# Side-chain requirements of a minibinder against a protease inhibitor I42 family protein

A surface that mixes aromatic rings, prolines and charged loops poses a problem of chemical matching. A binder must cover the nonpolar groups closely while leaving polar side chains and exposed backbone with either water or a hydrogen-bond partner. Here the surface belongs to a protease inhibitor I42 family protein, and the binder is an 88-residue helical miniprotein. All complexes are computed models, and all outcomes are predictions rather than measurements.

Target sequence: MRRFLCCCIAAFGLSPNCWADKVLTQLEHQKTVVLKPKESLTVKLPTNPSTGYLWFLESSDTQADTLQLTQDWKFIPRDKNQRQPIGDTTWRFTAKQAGEVTLRFIYRKPWQGPEIEPLDIREYRLVVSEQG

Starting binder sequence: GLEEIKKRLAHIEALFKQYIENLEEDKLEFAIDKMRDVIKEVSQLPEELKKLAFNMFRKLIEALEKRFKGNPEAEKQIKKLAEFLNAQ

Computed backbone of the complex, before any changes:
């Protein structure tokens, strides 16, 4: 009777993302996310730039001691051959010291001032904890 | 504030420069149409903001000219876009 050890290894191999970036999308809005020091986080927000609306990170009280911005604003198209460059706007952060940070992203036309409400908002509460 | 808007425009410039560097000729007309739409919208802004946005568009037009250097049909379309910007 042959047992395939590959099935167990393949199932265990489906967890190699344990050390990969945590990814936050629009679905995690208002959720709390726990990070350990040195863990990385990617925020990935769907964007259609041809509408004139883009995602921007509001100047947060980002505690540089708690959470470091390691990649600012970057747009990654899903299909470079499409006429409309639909894709995702991304940011990357690395957790440092224990603490708490709220990230707030706004969806607006770039030239709109604060007197015009953003079309959409995404907020994430990040808790950096040494225990984990 | 104005500094935040400058930051946003710098990000958009970087985004569209990347898009332009890989732009295929059969997508140029659509890109130009969208740039014209946005130019119309920003031409209605207060002068200070309009100047910032127009400076960005001049840089994007330069990127288009570089991307399509040596292509007479593309250069003709890009020149029309530059003339449209200047007329606003």

Each candidate is made from, and compared with, the current lead, which is initially the starting binder. Replacements are always in the binder.

## R to M at position 8

In the first helix, binder R8 lies against target F56, R108 and P110 and hydrogen-bonds to the backbone of P110 and Q112. Methionine removes its positive charge, which sits close to that of target R108.

The candidate underperforms by a wide margin in silico and cannot be placed reliably on the target. Arginine's reach and hydrogen bonding may be worth more than relief from charge repulsion.

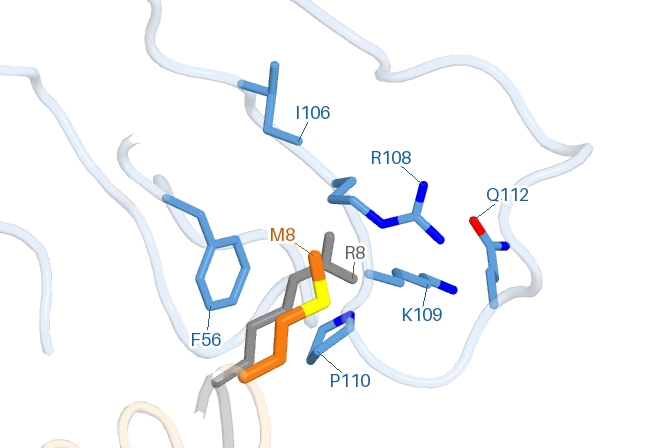
R to M at position 8, with the old side chain in gray, the new one in orange, and target residues including F56, R108, P110 and Q112 in blue. Throughout, dashed lines are the polar contacts of just the one model drawn; only those that persist from model to model count as bonds in the text.

## I to F at position 5 and V to E at position 42

Binder I5, in the first helix, and V42, in the second, both touch target W111. This candidate enlarges one and makes the other acidic.

It comes out far behind in the prediction, with no dependable binding geometry. Crowding by the ring or a charge against the tryptophan could be responsible, but the two effects cannot be separated.

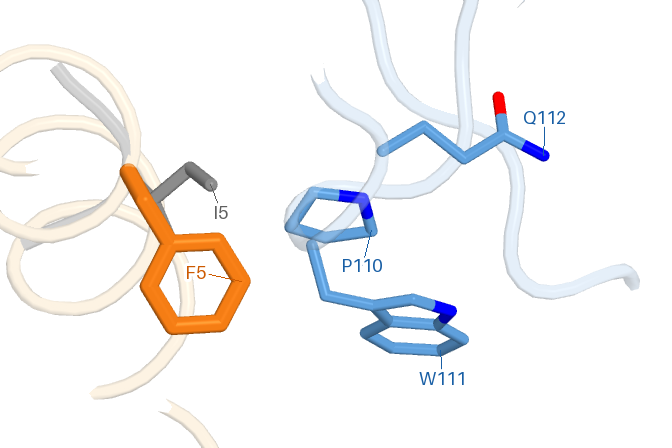
I to F at position 5, overlaid on the earlier design's pose, with target P110, W111 and Q112.

## L to W at position 45

Binder L45 also rests against target W111, in this case from a loop. Tryptophan keeps the position hydrophobic while adding bulk.

The replacement is predicted to destabilize the complex severely. The bound arrangement is uncertain, but a large, rigid indole plausibly cannot fit where leucine does.

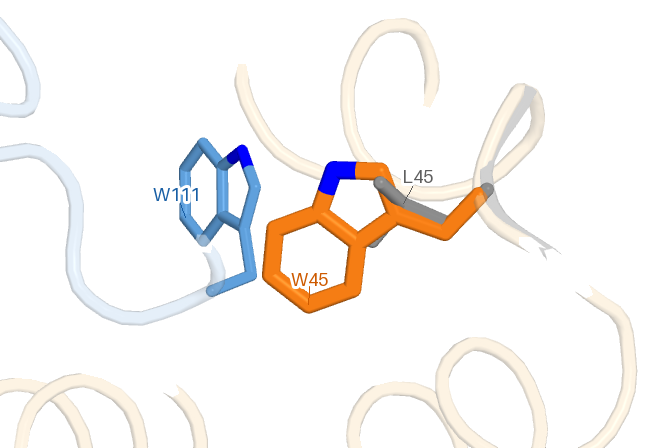
L to W at position 45, overlaid on the earlier design's pose, beside target W111.

## R to V at position 8

A short, branched valine replaces the binder arginine that reaches target F56, R108 and P110 and bonds to the nearby backbone.

This candidate underperforms heavily in silico, and its placement is unresolved. Valine and methionine differ in shape but both lack side-chain hydrogen-bond donors, which suggests that nonpolar contact alone is insufficient here.

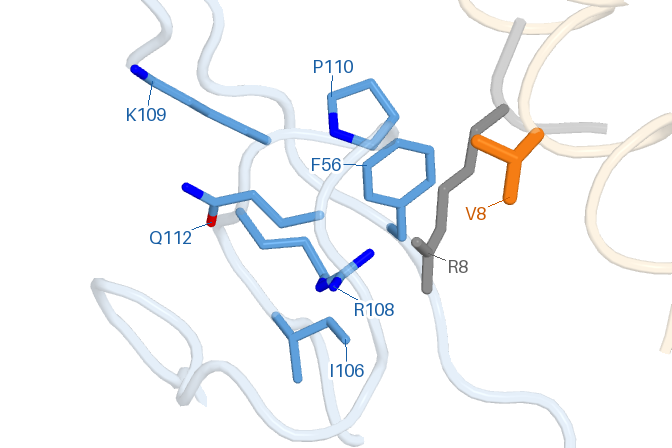
R to V at position 8, with target F56, R108, P110 and Q112.

## F to L at position 16

Binder F16, in the first helix, lies against target P49. Leucine offers a smaller hydrophobic side chain without a ring.

The prediction puts this candidate behind the current lead and yields no trustworthy pose. Aromatic faces often pair well with proline rings, an interaction that leucine may not reproduce.

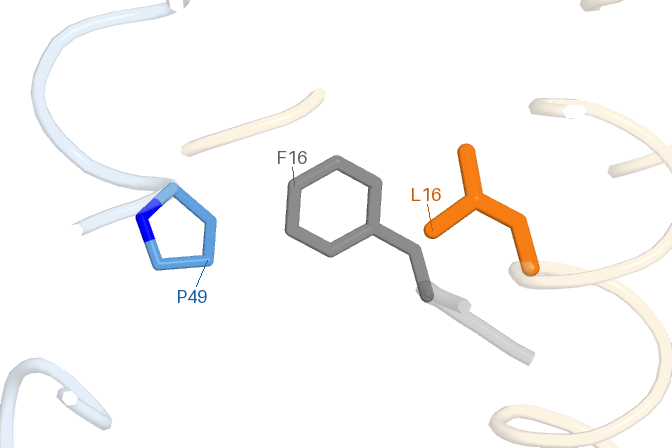
F to L at position 16, beside target P49.

## Y to F at position 19

Binder Y19, further along the same helix, touches target P85 and hydrogen-bonds to the backbone of target R83. Phenylalanine removes only the hydroxyl.

The change is predicted to destabilize the complex. No new contacts can be assigned reliably, although loss of the hydroxyl's hydrogen bonding is the simplest explanation.

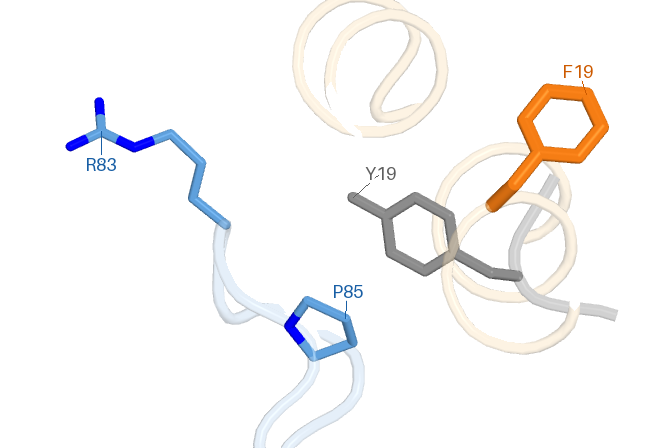
Y to F at position 19, overlaid on the earlier design's pose, with target R83 and P85.

## H to E at position 11

Binder H11 meets target W73 from the first helix. Glutamate exchanges its ring for a flexible, negatively charged side chain.

The candidate underperforms in silico, without settling into a credible bound arrangement. A carboxylate is probably a poorer neighbor for tryptophan than a flat ring is.

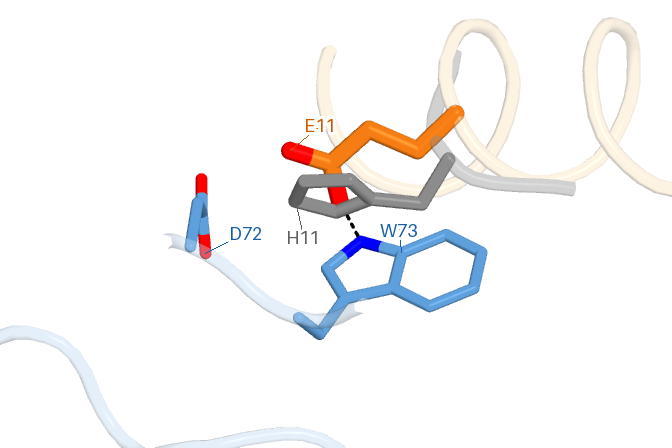
H to E at position 11, with target D72 and W73.

## H to Y at position 11 and V to L at position 38

This candidate enlarges both binder H11, which touches target W73, and binder V38, which touches target W111 from the second helix.

It comes out ahead in the prediction and becomes the current lead, carrying both replacements forward. Binder Y11 retains target W73, adds L54 and F56, and hydrogen-bonds to the backbone of W55, while binder L38 reaches target G52 as well as W111. Elsewhere, binder A14 meets target W73, and binder Q18 and E41 gain hydrogen bonds to the target's F75 backbone and W111, respectively. Binder R8 loses its bonds to the target backbone. Fuller coverage of the nonpolar surface probably outweighs that loss, though this comparison cannot divide the credit.

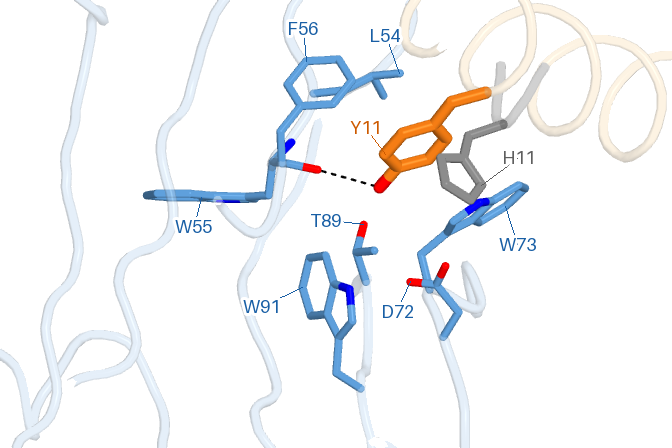
H to Y at position 11, with target L54, W55, F56 and W73.

## R to V at position 8 and F to L at position 30

Binder R8 now contacts target F56 and P110, near R108, while binder F30, in the second helix, lies along target R83 and Q84. Both become smaller aliphatic residues.

Together the replacements are predicted to destabilize the complex greatly, and no reliable pose emerges. The earlier result for valine at position 8 makes it a likely contributor, leaving the effect of the leucine unknown.

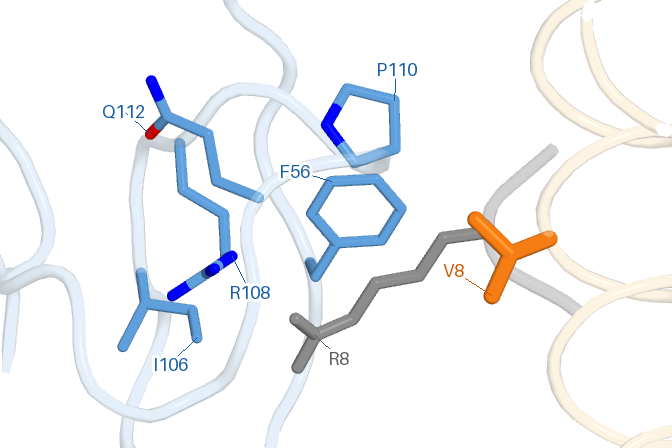
R to V at position 8, with target F56, R108 and P110.

## K to D at position 27

Binder K27, in the second helix, runs alongside target N81, Q82 and R83. Aspartate shortens the side chain and reverses its charge.

The candidate is roughly level with the current lead in silico and is not retained. Binder D27 forms a salt bridge with target R83, and binder Y19 gains a bond to that residue's backbone, but the contacts with target N81 and Q82 disappear. The gains and losses may cancel.

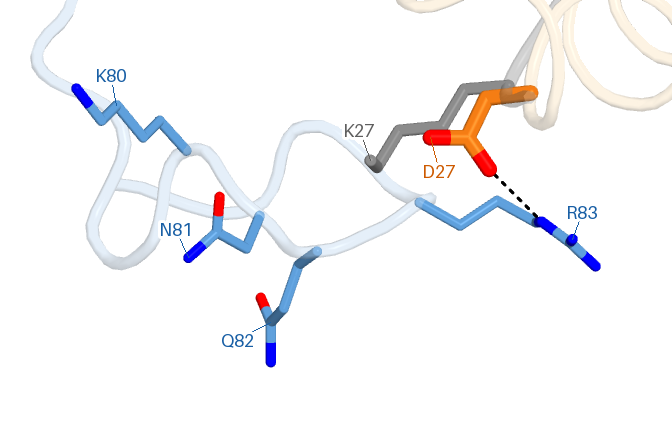
K to D at position 27, with target K80, N81, Q82 and R83.

## F to A at position 30

Alanine removes the ring with which binder F30 covers target R83 and Q84.

This candidate comes out behind in the prediction. Binder A30 makes no lasting contact with the target, and binder K27 loses target N81. A methyl group seems too short to support this loop.

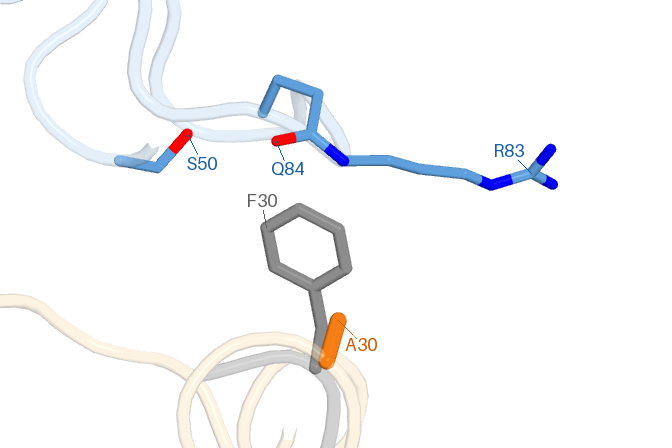
F to A at position 30, with target S50, R83 and Q84.

## Q to R at position 18

Binder Q18, in the first helix, hydrogen-bonds to the backbone of target F75. Arginine can also donate hydrogen bonds, but is longer and charged.

In silico, the replacement underperforms. Binder R18 finds no stable target partner, and binder A14 loses target W73. Binder Y11 gives up target L54 and its bond to the W55 backbone, bonding instead to D72, while binder F30 gains target S50. Glutamine may therefore help to keep the first helix seated.

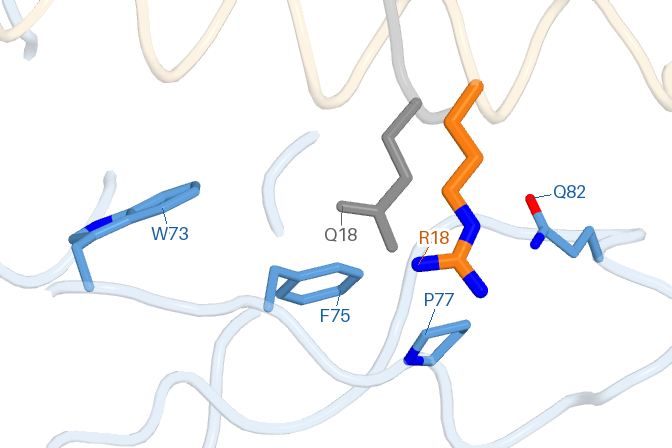
Q to R at position 18, with target W73, F75, P77 and Q82.

## F to E at position 30

Glutamate places a negative charge where binder F30 lies against target R83 and Q84.

The replacement is predicted to destabilize the complex. Despite the nearby arginine, binder E30 forms no persistent target contact, and binder K27 loses target N81 and Q82. As with alanine, the likely cost is the missing broad, nonpolar surface.

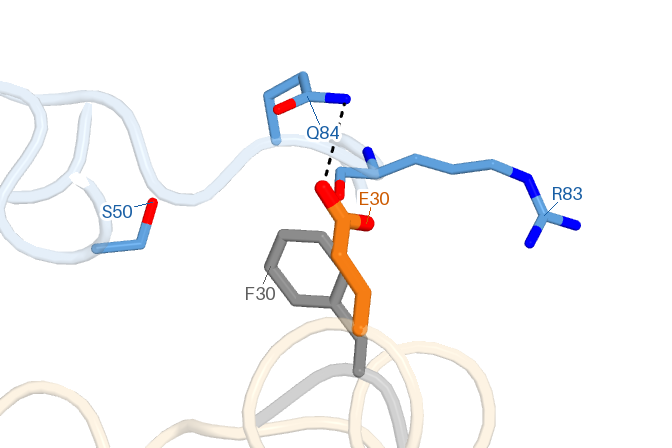
F to E at position 30, with target S50, R83 and Q84.

## L to R at position 9

Binder L9, in the first helix, only grazes target P110 and W111. Arginine makes this peripheral position charged.

The candidate outperforms the current lead in silico and takes its place. Binder R9 has no consistent target contact, but binder G1 gains backbone-to-backbone hydrogen bonds with target P110 and Q112, and binder I5 reaches target P110. Binder R8 loses both its contact with target P110 and its proximity to target R108, and binder K27 loses target N81. The benefit appears indirect, perhaps through better seating of the helix's start and less charge repulsion.

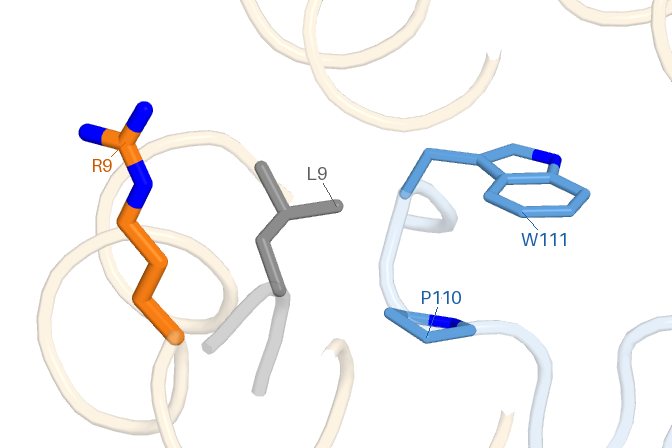
L to R at position 9, with target P110 and W111.

## Y to H at position 11

Binder Y11 contacts target L54, W55, F56 and W73 and bonds to the W55 backbone. This candidate restores histidine while keeping binder L38.

It falls far behind in the prediction. Binder H11 touches target F56 and W73 and hydrogen-bonds to the latter, but no longer reaches L54 or W55. Binder F16 also loses target G52, although binder K27 gains a bond to the target K80 backbone. This comparison isolates position 11, and suggests that tyrosine's length and hydroxyl suit the site.

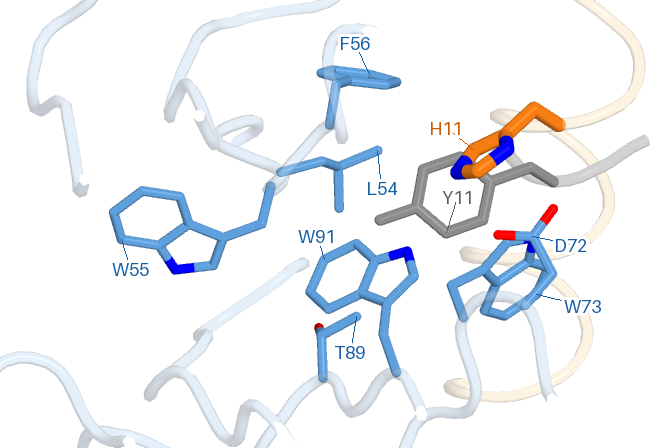
Y to H at position 11, with target L54, W55, F56 and W73.

## N to E at position 22

Binder N22, late in the first helix, rests against target P77. Glutamate adds length and negative charge.

The candidate comes out ahead in the prediction and becomes the current lead. Binder E22 only brushes target P77, while binder Q18 and K34 lose target W73 and S50, respectively. These contacts do not explain the gain, although glutamate's greater helix propensity could contribute.

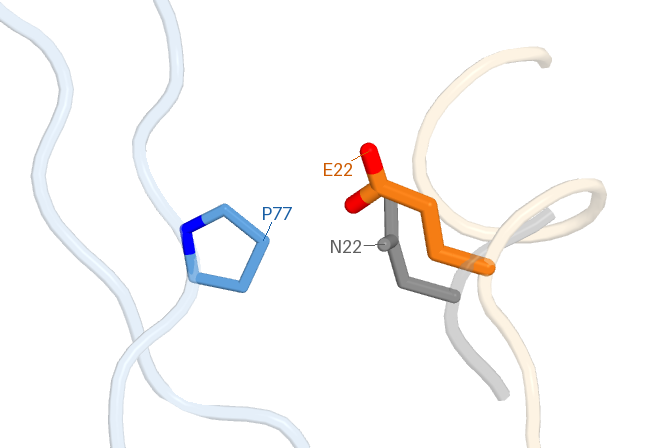
N to E at position 22, beside target P77.

## L to H at position 38 and L to R at position 49

Binder L38 touches target T51, G52 and W111, and binder L49 meets the same tryptophan from the third helix. Both replacements increase polarity.

The prediction is essentially unchanged, and neither is kept. Binder H38 preserves the leucine's contacts and bonds to the target S50 backbone, while binder R49 trades target W111 for a salt bridge with E115. Binder F16 gains target P110 and W111, and binder E41 gains a bond to target Q112 but no longer lies against K109. Binder I5 loses target P110, and binder R8 loses a bond to the target L57 backbone. These exchanges may offset one another.

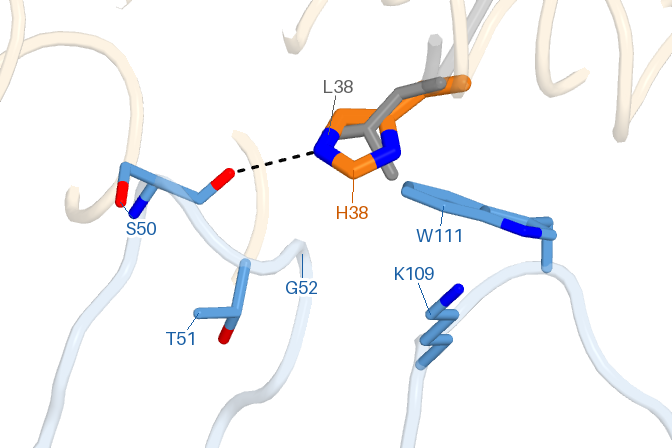
L to H at position 38, with target S50, T51, G52 and W111.

## The design with R9, Y11, E22 and L38

The best design combines L to R at position 9, H to Y at position 11, N to E at position 22 and V to L at position 38. It far outperforms the starting binder in silico, and its interface is modelled with confidence.

Final binder sequence: GLEEIKKRRAYIEALFKQYIEELEEDKLEFAIDKMRDLIKEVSQLPEELKKLAFNMFRKLIEALEKRFKGNPEAEKQIKKLAEFLNAQ

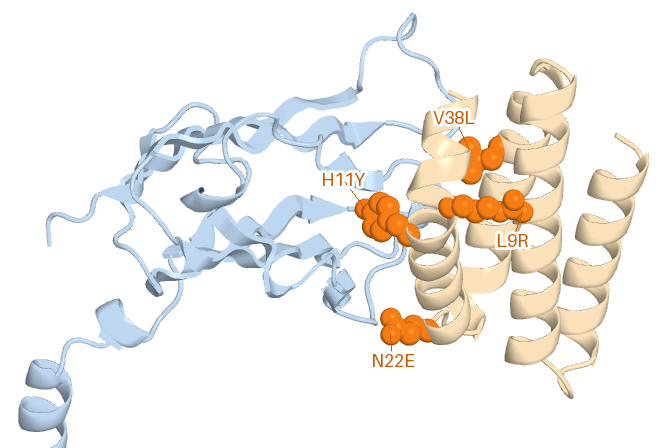
The whole final complex, with the target in pale blue, the binder in pale orange, and side chains that differ from the start as orange spheres.

## What the predictions favor

The predictions favor a first helix that covers the target's nonpolar P49, L54, F56, W73 and F75 through binder Y11, I12, L15 and F16, while also hydrogen-bonding to exposed backbone. Tyrosine is preferred at position 11, phenylalanine at 16 and glutamine at 18. Arginine at 8 and tyrosine at 19 fare better than the nonpolar alternatives tried, although their partners shift between models.

Target W111 is the other focus, surrounded by hydrophobic binder residues at positions 5, 38, 42, 45, 49, 56 and 57, with binder E41 bonding to it and pairing with target K109. The models favor moderate aliphatic side chains at 5, 42 and 45, and disfavor tryptophan at 45 or phenylalanine at 5 combined with glutamate at 42. Polar residues at 38 and 49 are tolerated as a pair, each finding a polar partner.

At the margins, the predictions favor arginine at 9 and glutamate at 22, despite little direct contact. Phenylalanine at 30 is preferred to alanine or glutamate, although it is not among the final model's contacts. The outcomes argue against sacrificing a well-placed ring or backbone hydrogen bond for charge complementarity, since neither candidate with a new salt bridge comes out ahead.